The target is an addiction module toxin of the HicA family, with the sequence: MPKLKRISGEEAIKRLEKLGFKQIRRRGSHVVLKKQTSEGEIGCVVPLHKELAIGALRGILKQAKLTVEEFSKV

The starting antibody Fv, numbered sequentially along each chain, is: VH: QVQLVQSGAEVKKPGASVKLSCKASGYTFTDYGVNWVRQAPGQGLEWIGRIFPGYGDTSYAQKFQGRATLTADESTSTAYMELSSLRSEDTAVYFCAREGYTVDGFWPDYWGQGTLVTVSS VL: DIQMTQSPSSLSASVGDRVTITCRASQSINIYVNWYQQKPGKAPKLLIYAADKLQSGVPSRFSGSGSGTDFTLTISSLQPEDFATYYCQQEYSEPDTFGQGTKVEIK

Predicted complex (target, then binder):
């Protein structure tokens, strides 16, 4: 069972882009990413911290409607 | 619950500096930005700047560039604003506010109670 | 800097009235407008974000609309607790800027 590890915001964004998300907007140290799906648009907000807390990562994945397994494979 | 508790009122003379504090609780301090906004008596709201604690990333309105300095102390969950070369027109209530965000936008969602700074001879 | 111009600067209204406040941006800002209510001696309270989205806990008589440069806050049936000053605020680009405010007074 893959576990979430602490990664940077930049690395989280790279993984989200591989999963079909696109960067839409940046404001300071926060990046908004969105993805079109058949059910509509989904999105998430990623802080550009050098290391994201695991709780912050879980929140990002919940917004993005991703499982830990899906996110960890990329 | 999210709280932002600001330092007490200040009385300053022209030319002095003031350093105001904003202690945050009820959330992870480094996950959100802190805005500083002021309001002169009988006037509207004026954005001063924003800091993202943890990174120290700051931005300022051009009017305050060079006079305002935003800092944060992660260990105490406290944001600070220092304003130098004070003038009478700097008399205002100074607010701190947490930068809320969703995929739809960014906004100050929880506000401190405000700190009155009076600049007079 | 993006200037936000509110209209009117003040208005007098009665309980039950429909109130409309407008805000114009000096350039296109998409939907990135927030609306706040402020009562004397208090911090502003967020009502509307992203032009038309109602903040949690805000009564449904408040609504927002608009995109681009022209935005509107509407109170469908004014209540006694709604007498306050209202501000729009753009969050499209820094510096964040506020409109000059609209004071809603009892007639």

All structures and effects on binding described here are computed predictions rather than measurements.

Heavy-chain R50K, in CDR-H2, scores below the starting design, which serves as the first baseline. The original arginine lies close to target R27, an apparently unfavorable pairing of positive charges. Lysine keeps that charge but gives up the flat guanidinium group and some of its hydrogen-bonding capacity. The mutant cannot be placed reliably on the target, so the cause of the loss remains unclear.

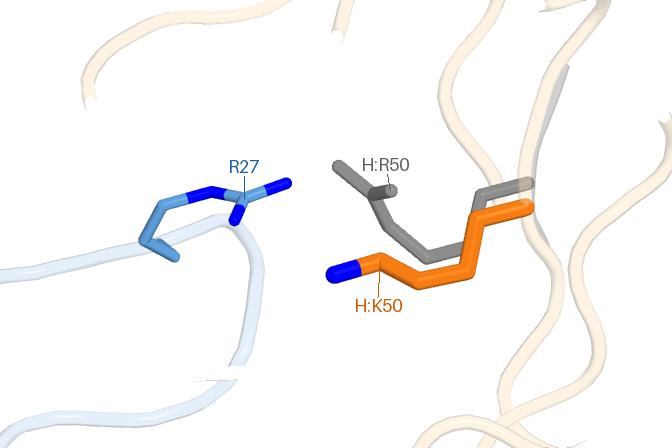
Heavy-chain R50K beside target R27, with the old side chain in gray, the new one in orange and the target in blue. Each close-up shows one of several predicted models, with close polar atoms joined by dashes; the text counts only contacts that most of the models share.

Heavy-chain F106L, in CDR-H3, also gives a predicted loss. The phenylalanine rests against target R27, H30 and V32, all on strands. Leucine is still hydrophobic but lacks a flat aromatic face, which may matter beside arginine and histidine. This is only an inference, since the mutant's binding mode is uncertain.

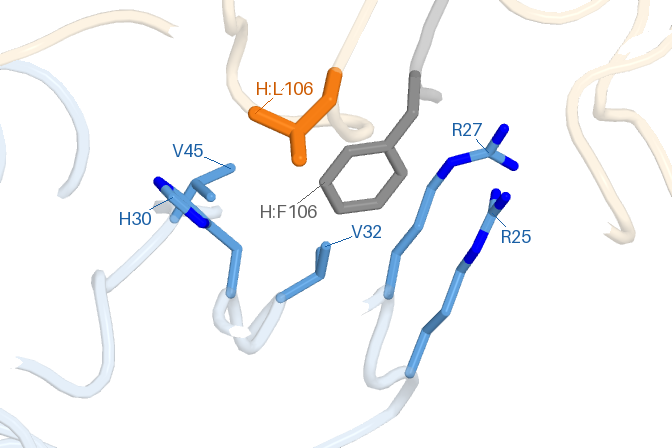
Heavy-chain F106L with target R25, R27, H30, V32 and V45.

A mutant combining light-chain Y32L in CDR-L1 with light-chain Y92F in CDR-L3 scores below the baseline. Both tyrosines meet target R25, Y32 through packing and Y92 through a backbone hydrogen bond. Phenylalanine could in principle keep a backbone bond, whereas leucine removes a ring from beside the arginine. No dependable complex emerges, however, and the loss cannot be assigned to either substitution.

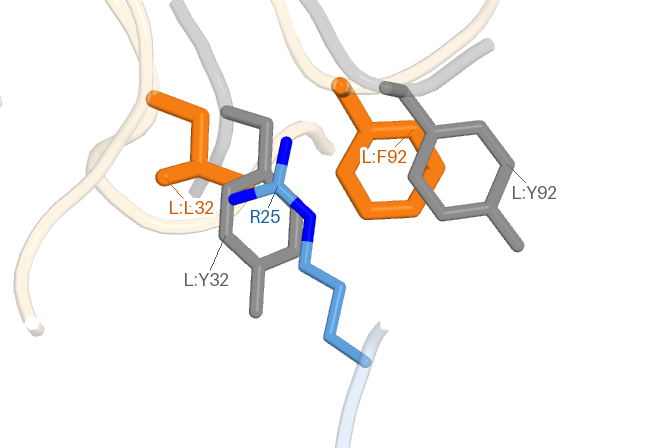
Light-chain Y32L and Y92F with target R25.

Heavy-chain F106W produces a predicted loss, again without a trustworthy pose. Tryptophan preserves aromatic character, so a ring alone seems insufficient against target R27, H30 and V32. Taken with the leucine result, this suggests that the site favors the particular size and shape of phenylalanine. The starting design remains the baseline.

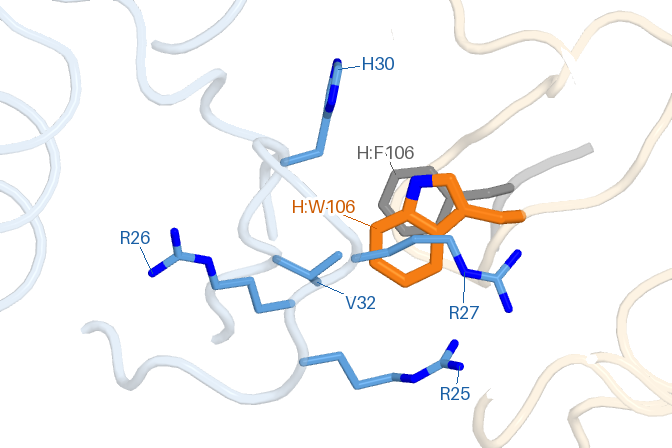
Heavy-chain F106W with target R25, R26, R27, H30 and V32.

Heavy-chain T30I in CDR-H1, together with heavy-chain Y55K in CDR-H2, scores above the baseline, and both are carried forward. Position 30 exchanges a backbone hydrogen bond to target H49 for packing against that loop residue. At position 55, tyrosine packs against target S29, L48 and H49 and hydrogen-bonds to the backbone of L48, H49 and K50. Lysine retains only the packing against S29 and L48, and it brings a positive charge near target R26.

Nearby, heavy-chain D31 gains a backbone hydrogen bond to target H30 and a hydrogen bond to H49, and heavy-chain F52 now reaches target R27, although light-chain Y92 loses its bond to target R25. The gain may reflect a better seating of the heavy-chain loops, but neither substitution can be credited alone.

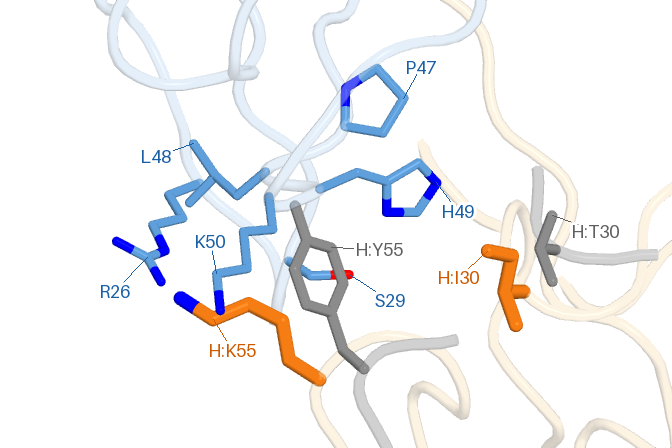
Heavy-chain T30I and Y55K with target R26, S29, P47, L48, H49 and K50.

Light-chain P95K, in CDR-L3, brings a further predicted gain and joins the baseline. Neither proline nor lysine makes a lasting contact with the target, but their neighbors acquire new ones. Light-chain S93 forms a backbone hydrogen bond to target R27, while light-chain E94 lies against R27 and hydrogen-bonds to the backbone of target G28. Proline restricts the main chain, so its removal plausibly lets the loop settle around this arginine.

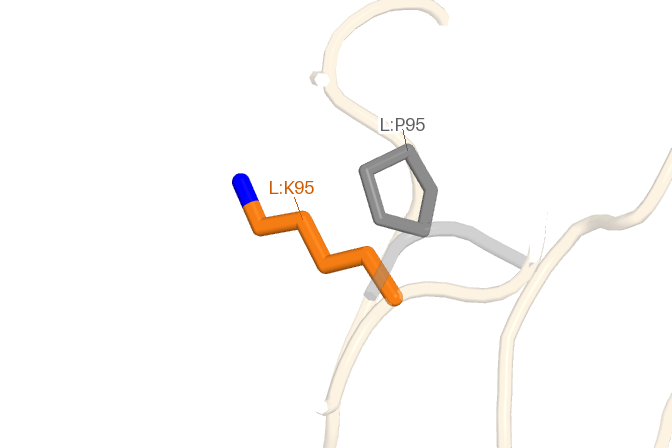
Light-chain P95K, with no target residue near enough to be drawn.

Heavy-chain F106G scores far below the baseline. The phenylalanine at this stage touches target R25 as well as R27, H30 and V32, whereas glycine keeps no stable contact. Deleting the side chain probably leaves a gap in the interface, and it may also make CDR-H3 more flexible.

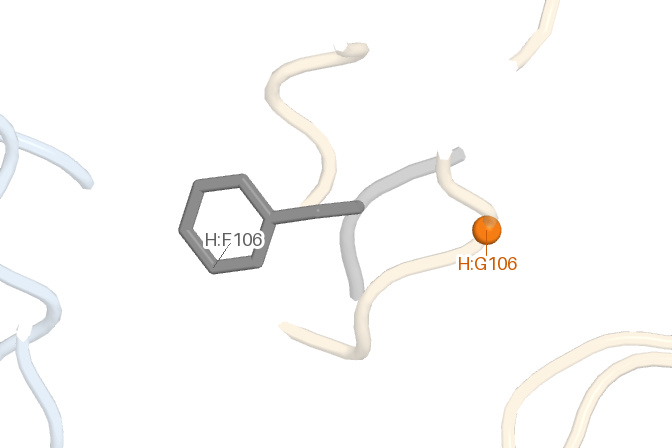
Heavy-chain F106G, with the old binder laid onto the new pose and no target residue near enough to be drawn.

Heavy-chain G33A, in CDR-H1, scores about level with the baseline and is not retained. Neither residue engages the target consistently. With the added methyl group, heavy-chain F52 no longer packs against target R27, nor heavy-chain K55 against target L48. The unchanged outcome suggests that these particular contacts are dispensable.

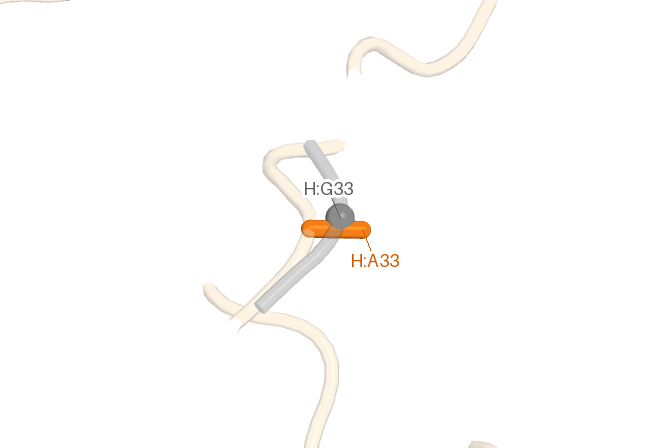
Heavy-chain G33A, with no target residue within drawing range.

Light-chain V33L, in CDR-L1, is likewise predicted to be neutral. One aliphatic side chain replaces another at a position that has no persistent target contact before or after. The extra bulk appears to be tolerated without benefit, and the baseline keeps valine.

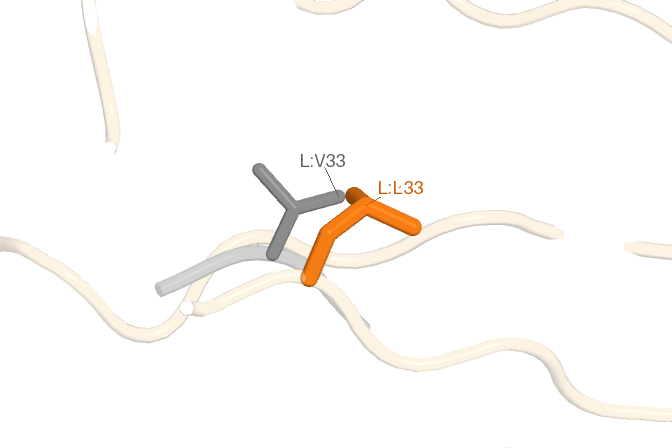
Light-chain V33L, with no target residue close enough to appear.

Light-chain D96I, in CDR-L3, makes little difference to predicted binding. The aspartate forms a salt bridge with target R27, which isoleucine only grazes. Heavy-chain Y101 gains packing against R27 and loses it against target V45, while heavy-chain I30 and K55 lose their packing against target H49 and L48, respectively. The salt bridge may be expendable because the baseline has other acidic partners for R27, heavy-chain E99 and light-chain E91. With nothing gained, aspartate stays.

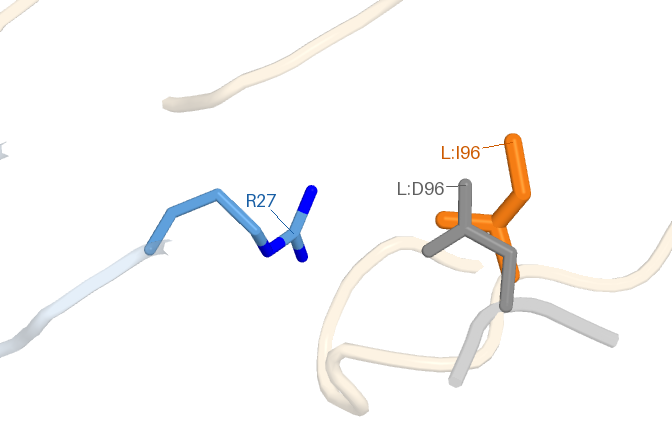
Light-chain D96I beside target R27.

Heavy-chain W107Y, in CDR-H3, scores above the baseline and is adopted. Neither aromatic residue holds a steady contact with the target, and no contacts change elsewhere, so the interface offers no direct explanation. The position follows heavy-chain F106, and a smaller ring might help the loop present that residue.

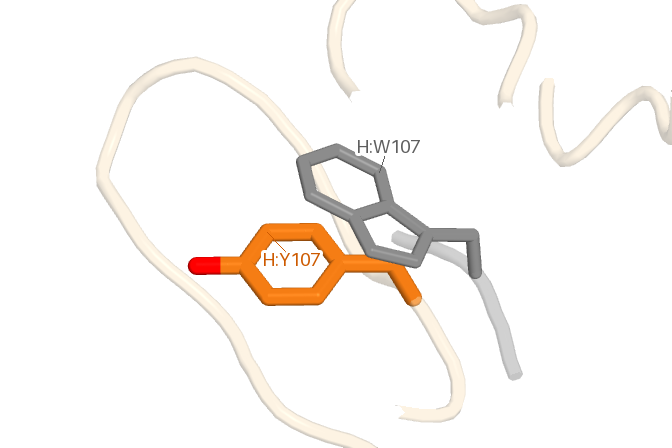
Heavy-chain W107Y, with no target residue near enough to be shown.

Heavy-chain D57E, in CDR-H2, leaves the prediction essentially unchanged. Aspartate hydrogen-bonds to the backbone of target S29, whereas the longer glutamate forms a salt bridge with target R26 and packs against G28. The two arrangements seem to be of similar value, perhaps because the new charge pair is offset by the lost hydrogen bond and the cost of ordering a longer side chain. The substitution is not carried forward.

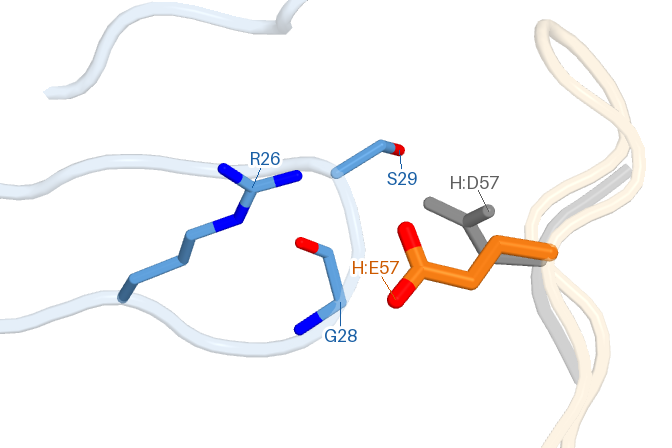
Heavy-chain D57E with target R26, G28 and S29.

Heavy-chain Y101W, in CDR-H3, results in a predicted loss. Tryptophan preserves the tyrosine's packing against target H30 and V45 and even adds a hydrogen bond to H30, so the contacts do not account for the outcome. The larger ring may fit this strand surface less comfortably, and tyrosine remains in the baseline.

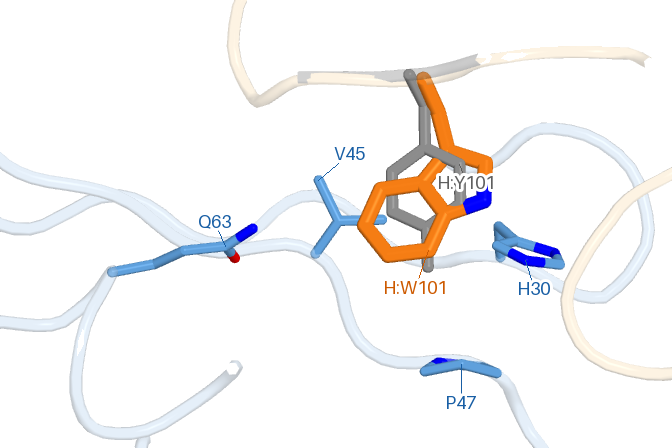
Heavy-chain Y101W with target H30, V45, P47 and Q63.

Heavy-chain F52L in CDR-H2, paired with light-chain S93G in CDR-L3, scores below the baseline. Phenylalanine spans target R27, G28 and H30, while leucine touches only the loop residues G28 and S29. Heavy-chain I30 and K55 also lose their packing against target H49 and L48. Light-chain position 93 keeps its backbone hydrogen bond to target R27, which needs no side chain. The contacts therefore point toward the missing ring, although glycine could also loosen CDR-L3 and the two effects are not separated. Neither substitution is kept.

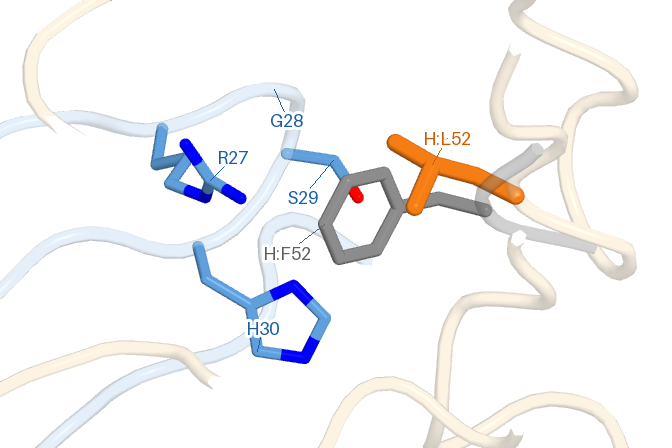
Heavy-chain F52L with target R27, G28, S29 and H30.

Heavy-chain P108L, in CDR-H3, yields a predicted gain and enters the baseline. The position has no stable target contact with either side chain, and the contacts elsewhere give no clue to the improvement. An indirect effect is plausible: replacing proline may relax the backbone near heavy-chain F106, or leucine may pack better within the antibody.

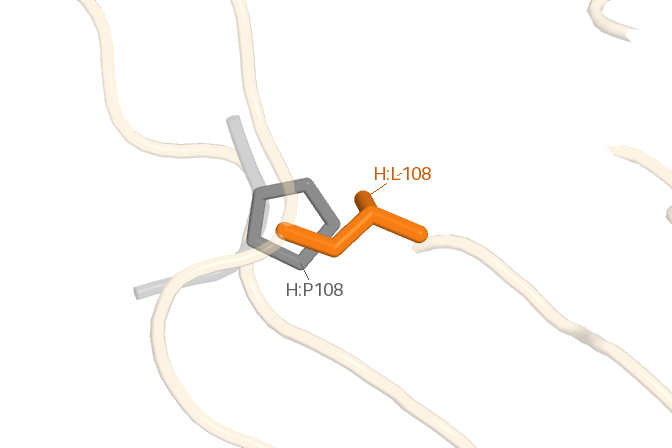
Heavy-chain P108L, with no target residue close enough to be drawn.

Heavy-chain F106D causes a large predicted loss. In place of the ring's packing against target R27, H30 and V32, aspartate forms salt bridges with R25 and R27 and a hydrogen bond to H30. Meanwhile, heavy-chain I30 loses its packing against target H49, heavy-chain D31 its backbone bond to target H30, and heavy-chain F52 its packing against target R27. Charge complementarity seems a poor replacement for shape here, possibly because a carboxylate is costly to strip of water and cannot cover the nonpolar target V32.

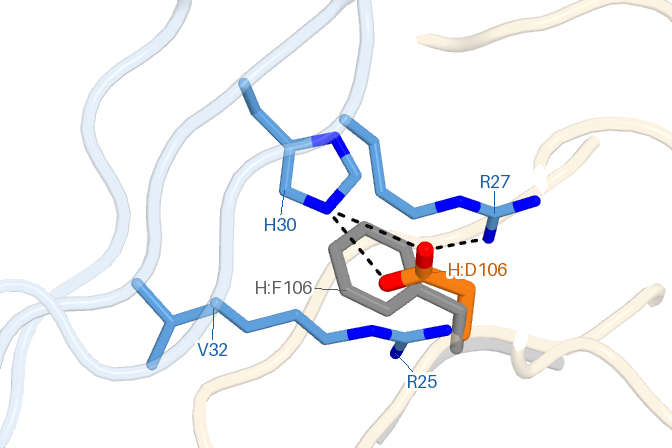
Heavy-chain F106D with target R25, R27, H30 and V32.

Heavy-chain F106G, now made in the baseline containing heavy-chain Y107 and L108, again scores far below its parent. Packing against target R27, H30 and V32 gives way to a marginal contact with R25. Other residues partly fill in: heavy-chain Y101 reaches target R27, heavy-chain V103 reaches target V32, and light-chain Y92 regains its backbone bond to target R25. These adjustments apparently cannot make up for the absent ring.

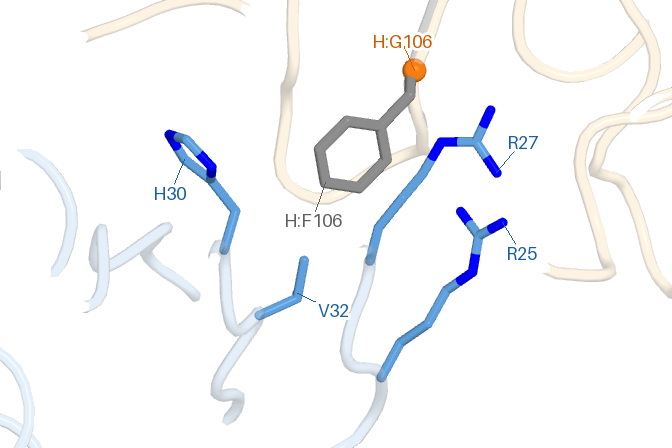
Heavy-chain F106G with target R25, R27, H30 and V32.

The best design overall carries heavy-chain T30I, Y55K, W107Y and P108L together with light-chain P95K. It scores far above the starting design, and its interface is predicted with confidence. Its sequence is: VH: QVQLVQSGAEVKKPGASVKLSCKASGYTFIDYGVNWVRQAPGQGLEWIGRIFPGKGDTSYAQKFQGRATLTADESTSTAYMELSSLRSEDTAVYFCAREGYTVDGFYLDYWGQGTLVTVSS VL: DIQMTQSPSSLSASVGDRVTITCRASQSINIYVNWYQQKPGKAPKLLIYAADKLQSGVPSRFSGSGSGTDFTLTISSLQPEDFATYYCQQEYSEKDTFGQGTKVEIK

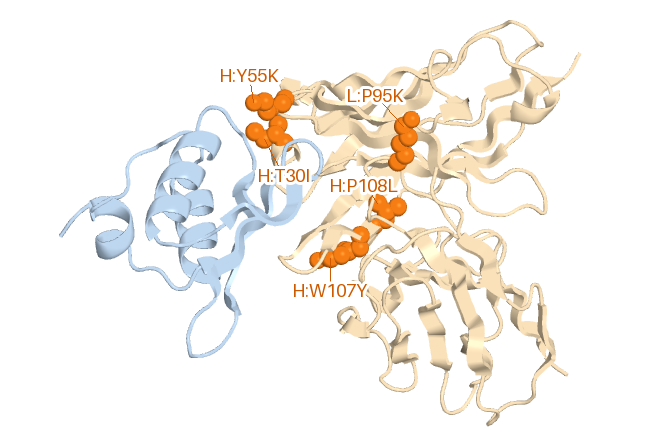
The whole final complex, with the target in pale blue, the binder in pale orange and the side chains that differ from the start as orange spheres.

The predictions favor a binder that combines closely fitting aromatic rings with acidic partners for the target's arginines. The clearest preference is for phenylalanine at heavy-chain 106, against target R27, H30 and V32. Leucine and tryptophan both score lower there, and glycine and aspartate far lower. Tyrosine is preferred to tryptophan at heavy-chain 101, against target H30 and V45. Phenylalanine at heavy-chain 52, covering target R27 through H30, and tyrosine at light-chain 32, against target R25, also appear worth keeping, although each is replaced only alongside another substitution.

In the modelled complex, light-chain E91 pairs with target R25 and R27, and heavy-chain E99 and light-chain D96 also pair with R27. Of these, only D96 is varied, and it proves replaceable. Light-chain S93 and E94 add hydrogen bonds around target R27 and G28, while heavy-chain V103 covers target G43 and C44. At the target's L48–H49 loop, the predictions favor heavy-chain I30 and K55 as a pair, with heavy-chain D31 hydrogen-bonding to target H49 and H30. They also favor substitutions that make no direct contact: tyrosine at heavy-chain 107, and leucine and lysine in place of the prolines at heavy-chain 108 and light-chain 95, respectively.

The changes to avoid, on this computed evidence, are shrinking or enlarging the interface rings, trading the ring at heavy-chain 106 for a charge, and replacing heavy-chain R50 with lysine, even though that arginine sits near a like charge. An added hydrogen bond or salt bridge does not by itself secure a predicted gain against this target.